# Reading a nanobody's interface with thioredoxin, mutant by mutant

Thioredoxin is a small redox protein that reduces disulfide bonds in other proteins.

Target sequence: MALEITDATFDEVVLKSDKPVVVDFWAAWCGPCRMVGPIIEEVSAEYDGKAVVGKVDVDANQEFAAKYGVRNIPTVLVFKNGEIVNRQVGVSPKKVYTDAIDAVL

The site takes in its active-site loop and neighboring surface, and the binder is a 121-residue nanobody, numbered sequentially along its chain.

Starting design: QVQLVESGGGLVQAGGSLRLSCTASGYTGPIDRFAWYRQAPGKERELVAAILKDLTTTYADSVKGRFTISRDNTKNTVSLQMDSLKPEDTAVYYCNAEVFDAEYGSMESFWGQGTQVTVSS

This is the structural model for those sequences.
Amino acid sequence: MALEITDATFDEVVLKSDKPVVVDFWAAWCGPCRMVGPIIEEVSAEYDGKAVVGKVDVDANQEFAAKYGVRNIPTVLVFKNGEIVNRQVGVSPKKVYTDAIDAVL
Amino acid sequence: QVQLVESGGGLVQAGGSLRLSCTASGYTGPIDRFAWYRQAPGKERELVAAILKDLTTTYADSVKGRFTISRDNTKNTVSLQMDSLKPEDTAVYYCNAEVFDAEYGSMESFWGQGTQVTVSS
């Protein structure tokens, strides 16, 4: 199950992680976000122990969406060693996300 | 590109009222979501109220019963009626518009420049 990531937890969960981290920036009112959410949950289950998979609700958590220039939701960022290594804007097939993780495992 | 023009900020005594207004231009369809956010000095920006195209509303707990968001879809205008104002409502208030972007299958966010609201005790 994908983690809930907040402004308070982002540094520890995402930036200090020793694994790749997939972050889904979303909001409940966002129609396209509801298409990505189930895909992100599948990825979370498949990569348990290999990657951290989490979600940031941008209505409640503004800091890191602003820092990383997230002007569109959904946006999925993949982090490795505290740095962005992949950015996907909008709805993408599951393979796009799994390929991005595999590239930095 | 969507452009947002805000008005209605100012200085008001505690217990008073203000009405903020924001008009979106540069877009021919109705805006999918309008929202008001605020940022007080030294604090993070927070959602105050939002209203969808179908007029569904959301309010922060701190403003429920005191603030009312409304919109005019024909003019793409959003308003925030702020009643029973408190000193803790002092902040810069930002108009936000979210628009569906079919190219990416995403909601794109646009922001106004902000308007200062100051509530004196």

The nanobody's CDR3 loop lies across the target's W29, C30, P32, R71 to I73, and V89, while CDR1 and the framework meet target D59 and Q62. Whether binding rises or falls is a computed prediction, as is every structure, and no measurement confirms either.

Each mutant is built on, and compared with, the running best, initially the starting design. Every substitution is in the binder.

## 1. F100S and D101E

Q: In CDR3, F100 rests against the target's P32, and D101 grazes target N72. What do F100S and D101E do together?

A: Predicted binding is much weaker, and the mutant is dropped. No reliable bound structure emerges. Losing a ring against proline may matter, but the two substitutions cannot be separated.

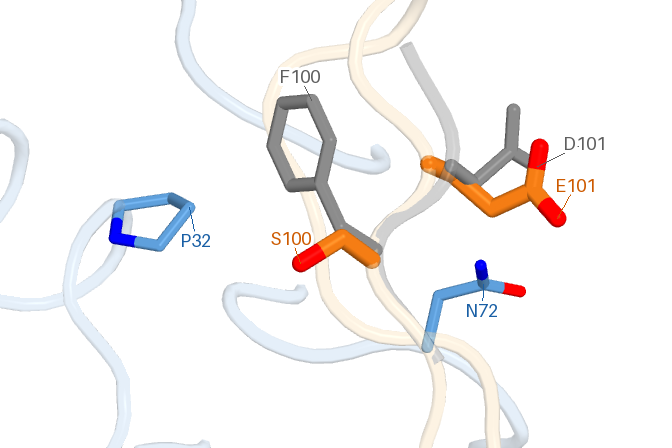
F100S and D101E near target P32 and N72, with old side chains gray, new ones orange and target residues blue. Dashes in these pictures mark polar contacts in a single prediction; a bond that most other predictions lack is treated as absent in the text.

## 2. Y104R and S109E

Q: Y104 leans on the target's V89, and S109 makes a backbone-to-backbone hydrogen bond with target R71. How does Y104R with S109E fare?

A: This is a far poorer predicted binder, so the starting design stays. Its placement is too uncertain to read contacts from. Charged arginine may suit valine less than a ring does, though S109E could also contribute.

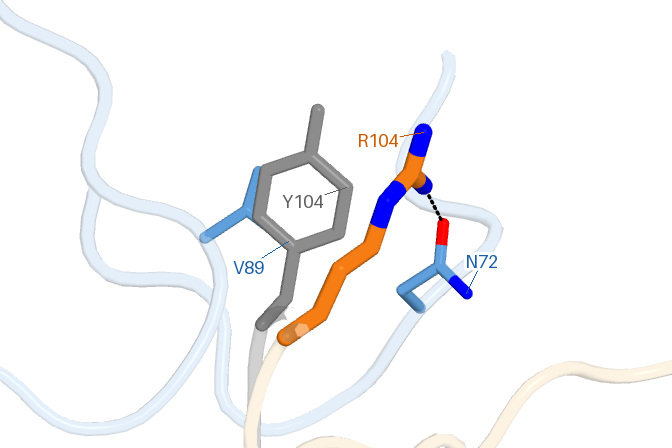
Y104R with target N72 and V89.

## 3. E98L and G105S

Q: E98 lies against the target's W29, while G105 only skims target P32, P74, G90 and V91. What follows from E98L and G105S?

A: The pair is predicted to diminish binding and is set aside. L98 still meets W29, and S105 reaches V91. Elsewhere, binder L47 leaves target D59 and binder E108 loses its salt bridge to target R71, which may outweigh the new contact.

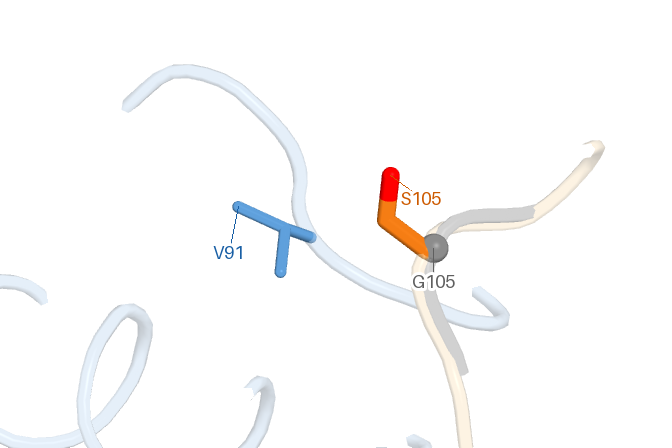
G105S with target V91.

## 4. M107Q

Q: M107 nestles against the target's W29, C30 and P32, and its backbone hydrogen-bonds to that of target I73. What does M107Q do?

A: Alone, it makes predicted binding much weaker and is discarded. The model finds no dependable binding position. Glutamine is close to methionine in size, so the likely problem is a polar amide on a nonpolar patch.

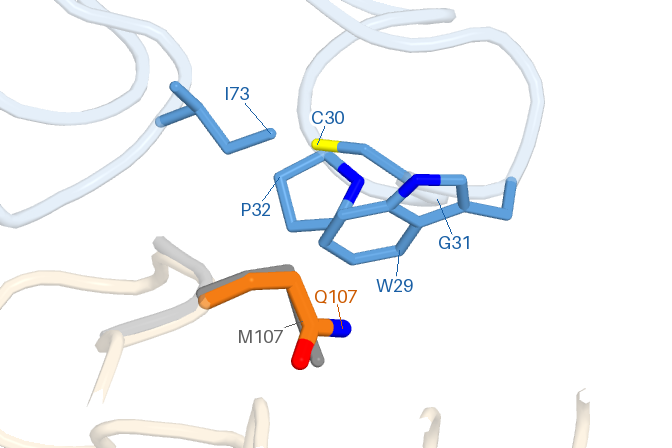
M107Q with target W29, C30, G31, P32 and I73.

## 5. Y104H and G105F

Q: Y104 contacts the target's V89, and G105 has no side chain to offer the nearby target P32 and V91. What about Y104H with G105F?

A: The result is a far better predicted binder and becomes the running best. H104 keeps the V89 contact, F105 spreads over target P32, M35 and V91, and binder D101 gains a hydrogen bond to target N72. Covering that nonpolar surface plausibly helps, although neither substitution is tested alone.

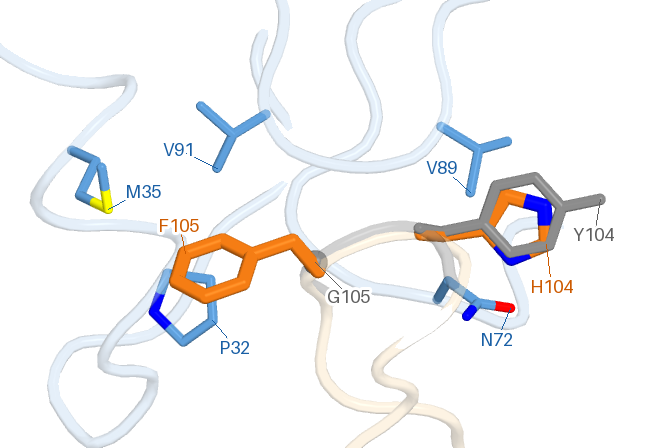
G105F and Y104H with target P32, M35, N72, V89 and V91.

## 6. E98W

Q: E98 holds an acidic side chain against the target's W29. How does E98W compare?

A: Predicted binding is stronger, and W98 joins the running best. Tryptophan keeps the W29 contact and extends to target V58 and I73. Reach probably counts as well as hydrophobicity, since the smaller leucine in mutant 3 meets only W29.

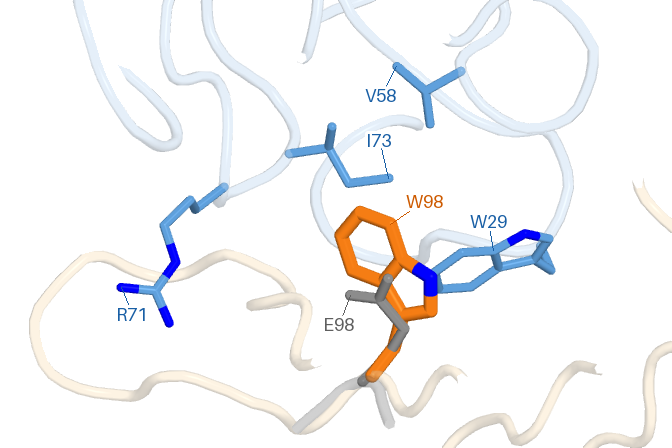
E98W with target W29, V58, R71 and I73.

## 7. F105Y

Q: F105 covers the target's P32, M35 and V91. What happens when F105Y adds a hydroxyl?

A: Predicted binding is essentially unchanged, and F105 stays. Tyrosine touches the same residues, and its hydroxyl appears to be accommodated without adding anything useful.

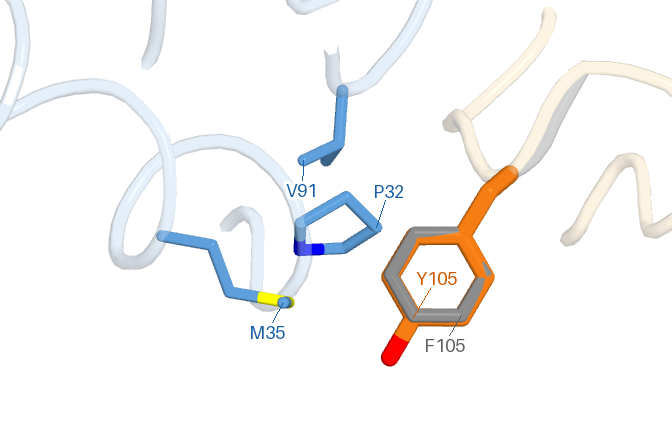
F105Y with target P32, M35 and V91.

## 8. R33W and F105Y

Q: In CDR1, R33 lies along the target's W29 and forms a salt bridge with target D59. F105 sits on target P32, M35 and V91. What does R33W do alongside F105Y?

A: The combination is predicted to diminish binding sharply and is not kept. Y105 retains its contacts, and W33 presses on W29 and D59 with no salt bridge. Because F105Y alone is neutral, R33W is the likely cause, perhaps by crowding the aspartate while removing its polar partner.

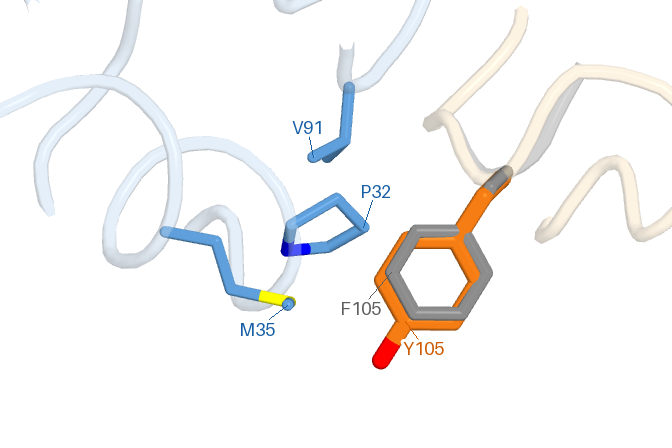
F105Y with target P32, M35 and V91.

## 9. S106P and F110Y

Q: S106 hydrogen-bonds to the target's N72, and F110 just brushes target R71. Where do S106P and F110Y lead?

A: They give a much poorer predicted binder, leaving the running best in place. P106 contacts target N72 and V89 without the hydrogen bond, and Y110 remains peripheral. Binder D101 also loses its bond to N72 and binder H104 leaves V89, suggesting that rigid proline may reshape the loop.

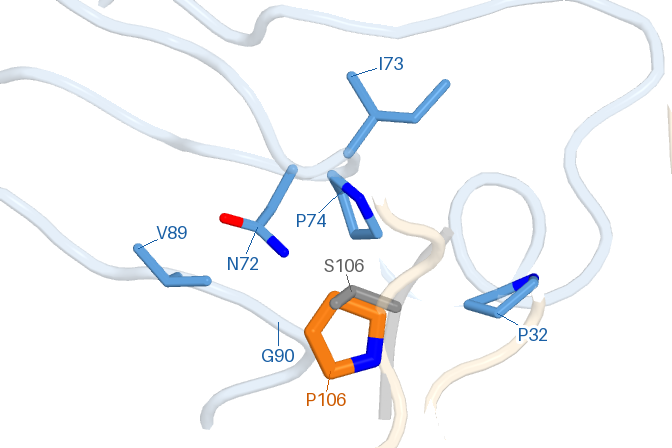
S106P with target P32, N72, I73, P74, V89 and G90.

## 10. E108L and S109A

Q: E108 forms a salt bridge with the target's R71 and touches target N72, while S109 pairs with the R71 backbone. What is the effect of E108L and S109A?

A: Together they are predicted to boost binding, and both enter the running best. L108 lies against R71 and N72. A109 preserves the backbone pairing and adds a hydrogen bond from its backbone to R71, although binder F100 slips off target P32. Nonpolar packing and backbone bonding seem to more than repay the lost salt bridge.

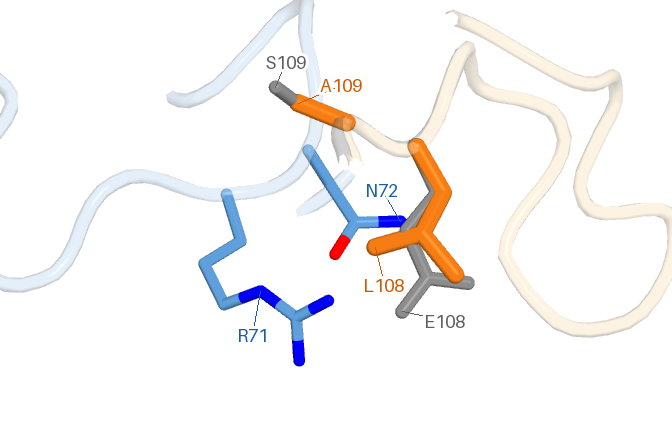
E108L and S109A with target R71 and N72.

## 11. H104V and S106E

Q: H104 rests on the target's V89, and S106 hydrogen-bonds to target N72. How do H104V and S106E perform?

A: Predicted binding is far weaker, so neither is retained. V104 makes no lasting target contact, while E106 keeps the N72 bond and reaches target V89 and G90. Binder D101 and L108 lose their hold on N72. Valine may be too short, or glutamate too large for its spot.

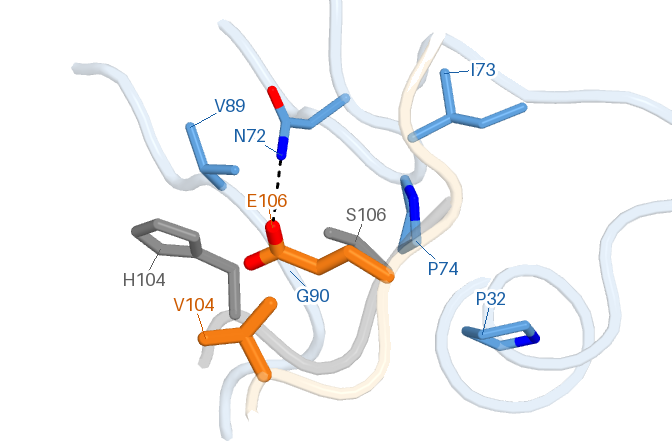
S106E and H104V with target P32, N72, I73, P74, V89 and G90.

## 12. L108G and F110L

Q: L108 sits against the target's R71 and N72, with F110 at the fringe of R71. What comes of L108G plus F110L?

A: The mutant is a much poorer predicted binder and is left behind. G108 hardly reaches either residue, L110 has no stable contact, and binder Y37 loses its hydrogen bond to the backbone of target D59. Glycine probably sacrifices packing and may loosen the loop.

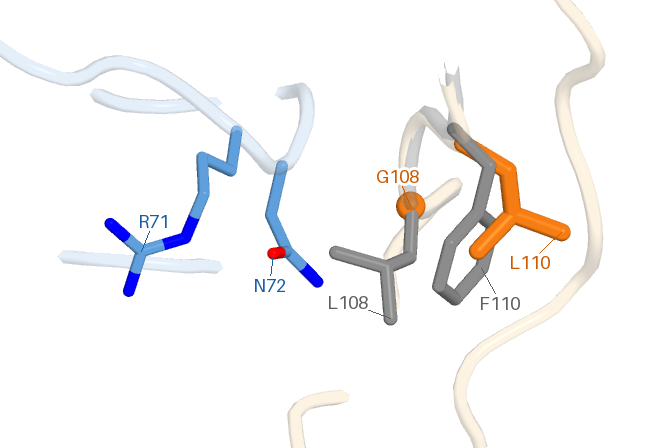
L108G and F110L with target R71 and N72.

## 13. L108Y and F110L

Q: Starting again from L108 on the target's R71 and N72, and F110 grazing R71, what do L108Y and F110L do?

A: Predicted binding is weaker, and the running best holds. Y108 contacts both residues and hydrogen-bonds to R71, while L110 again lacks a steady partner. The drop is smaller than in mutant 12, which shares F110L, so tyrosine appears preferable to glycine. The remaining loss could come from either substitution.

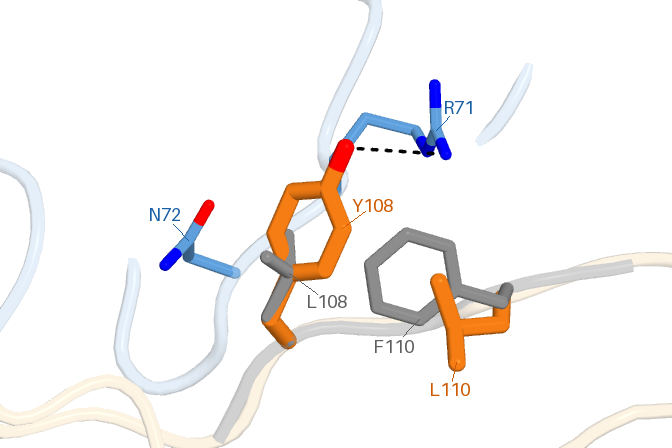
L108Y and F110L with target R71 and N72.

## 14. R33T and L108N

Q: R33 contacts the target's W29 and pairs with target D59, while L108 lies on target R71 and N72. What happens with R33T and L108N?

A: These substitutions are predicted to diminish binding greatly and go no further. No trustworthy complex is modelled. Threonine may fall short of D59, and asparagine offers less nonpolar surface than leucine, but their shares are unknown.

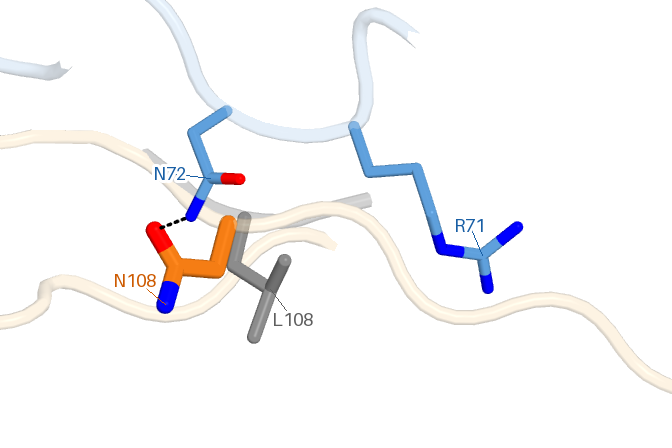
L108N with target R71 and N72.

## 15. F105E

Q: F105 lies over the target's nonpolar P32, M35 and V91. What does the charged substitution F105E do?

A: Predicted binding stays about level, and F105 remains. E105 touches M35 and V91, binder F100 returns to P32, and binder R45 hydrogen-bonds to target Q62. Those gains may compensate. Evidently a ring is not required here, and a side chain long enough to reach M35 may suffice.

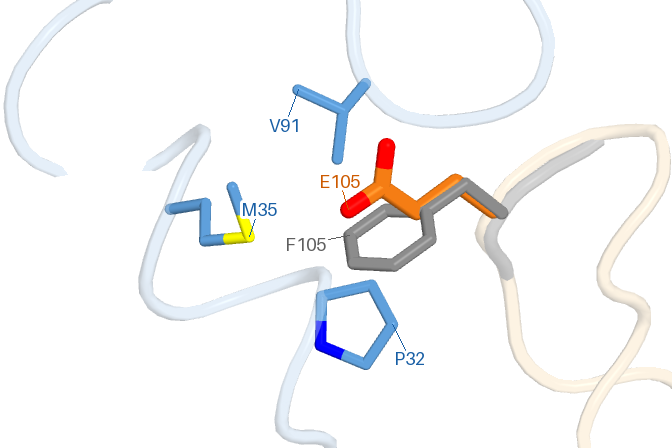
F105E with target P32, M35 and V91.

## 16. L108F and A109E

Q: L108 meets the target's R71 and N72, and A109 bonds to R71 through its backbone. How does L108F with A109E turn out?

A: It is a poorer predicted binder and is not adopted. F108 and E109 keep the same contacts, which therefore leave the decline unexplained. The new glutamate forms no salt bridge with R71.

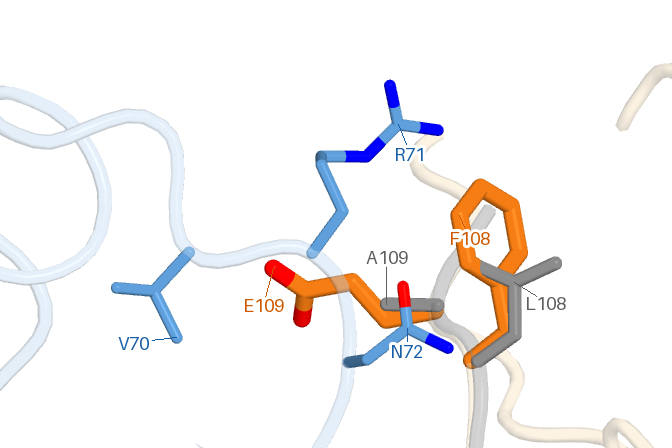
L108F and A109E with target V70, R71 and N72.

## 17. R33I and D101W

Q: R33 engages the target's W29 and D59, and D101 hydrogen-bonds to target N72. What results from R33I and D101W?

A: Predicted binding is much weaker, and the pair is dropped. I33 keeps only W29, and W101 scarcely meets N72. Binder Y37, L52 and W111 also lose contacts with target D59, W29 and Q62, respectively. Removing polar links at both positions may unsettle the wider interface.

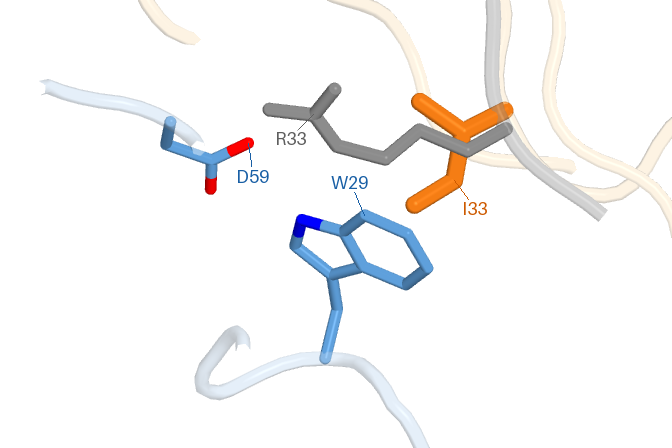
R33I with target W29 and D59.

## 18. R33Q and D101S

Q: With R33 again on the target's W29 and D59, and D101 bonded to target N72, what do R33Q and D101S do?

A: The mutant is a comparable predicted binder, so the running best stands. Q33 lies against W29 and hydrogen-bonds to both it and D59, while S101 only grazes N72. Unlike tryptophan or isoleucine, glutamine gives D59 a polar partner, which may stand in for the salt bridge. The D101 hydrogen bond looks dispensable in this setting.

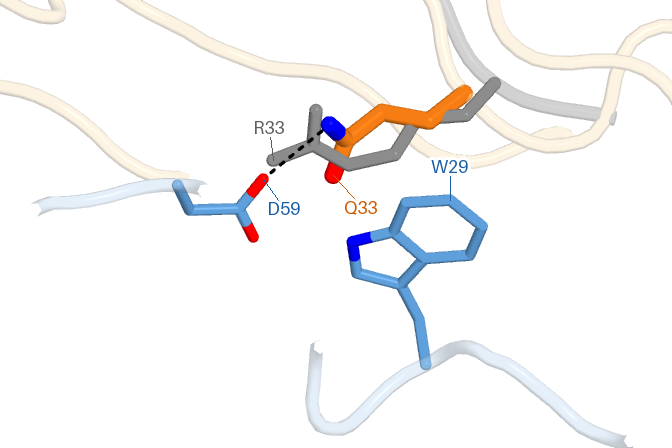
R33Q with target W29 and D59.

## What thioredoxin wants from a binder

The overall best is mutant 10, carrying E98W, Y104H, G105F, E108L and S109A. It is a far better predicted binder than the starting design, with a confidently modelled interface.

Final design: QVQLVESGGGLVQAGGSLRLSCTASGYTGPIDRFAWYRQAPGKERELVAAILKDLTTTYADSVKGRFTISRDNTKNTVSLQMDSLKPEDTAVYYCNAWVFDAEHFSMLAFWGQGTQVTVSS

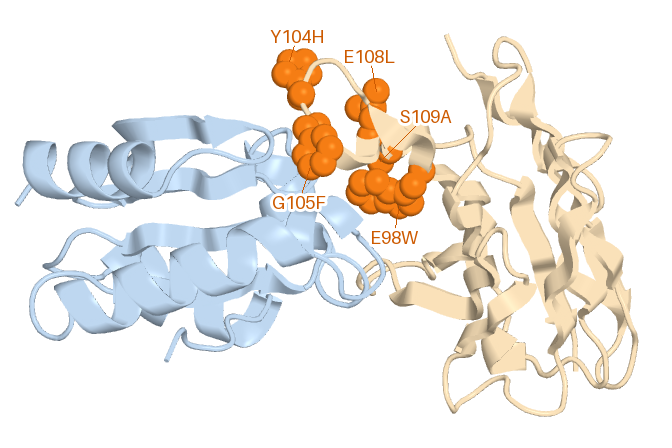
The final complex, with the target pale blue, the binder pale orange and side chains that differ from the start as orange spheres.

The predictions favor nonpolar coverage around the target's active-site loop. Binder M107 sits on target W29, C30 and P32, and binder W98 extends across target W29, V58 and I73. Binder position 105 appears to want a sizeable side chain reaching target M35 and V91, with phenylalanine, tyrosine and glutamate all comparable.

Along target R71 and N72, the favored binder arrangement is serine at 106, leucine at 108 and alanine at 109, with backbone hydrogen bonds from 107 and 109 to target I73 and R71. Histidine at binder 104 maintains contact with target V89. Binder position 33 seems to need a long polar side chain, arginine or glutamine, for target D59.

The predictions argue most directly against glutamine at 107, a hydrophobic residue at 33 and glycine at 108. Proline or glutamate at 106, arginine or valine at 104, and aromatic rings at 108 also appear only in poorer predicted binders, though always alongside another substitution.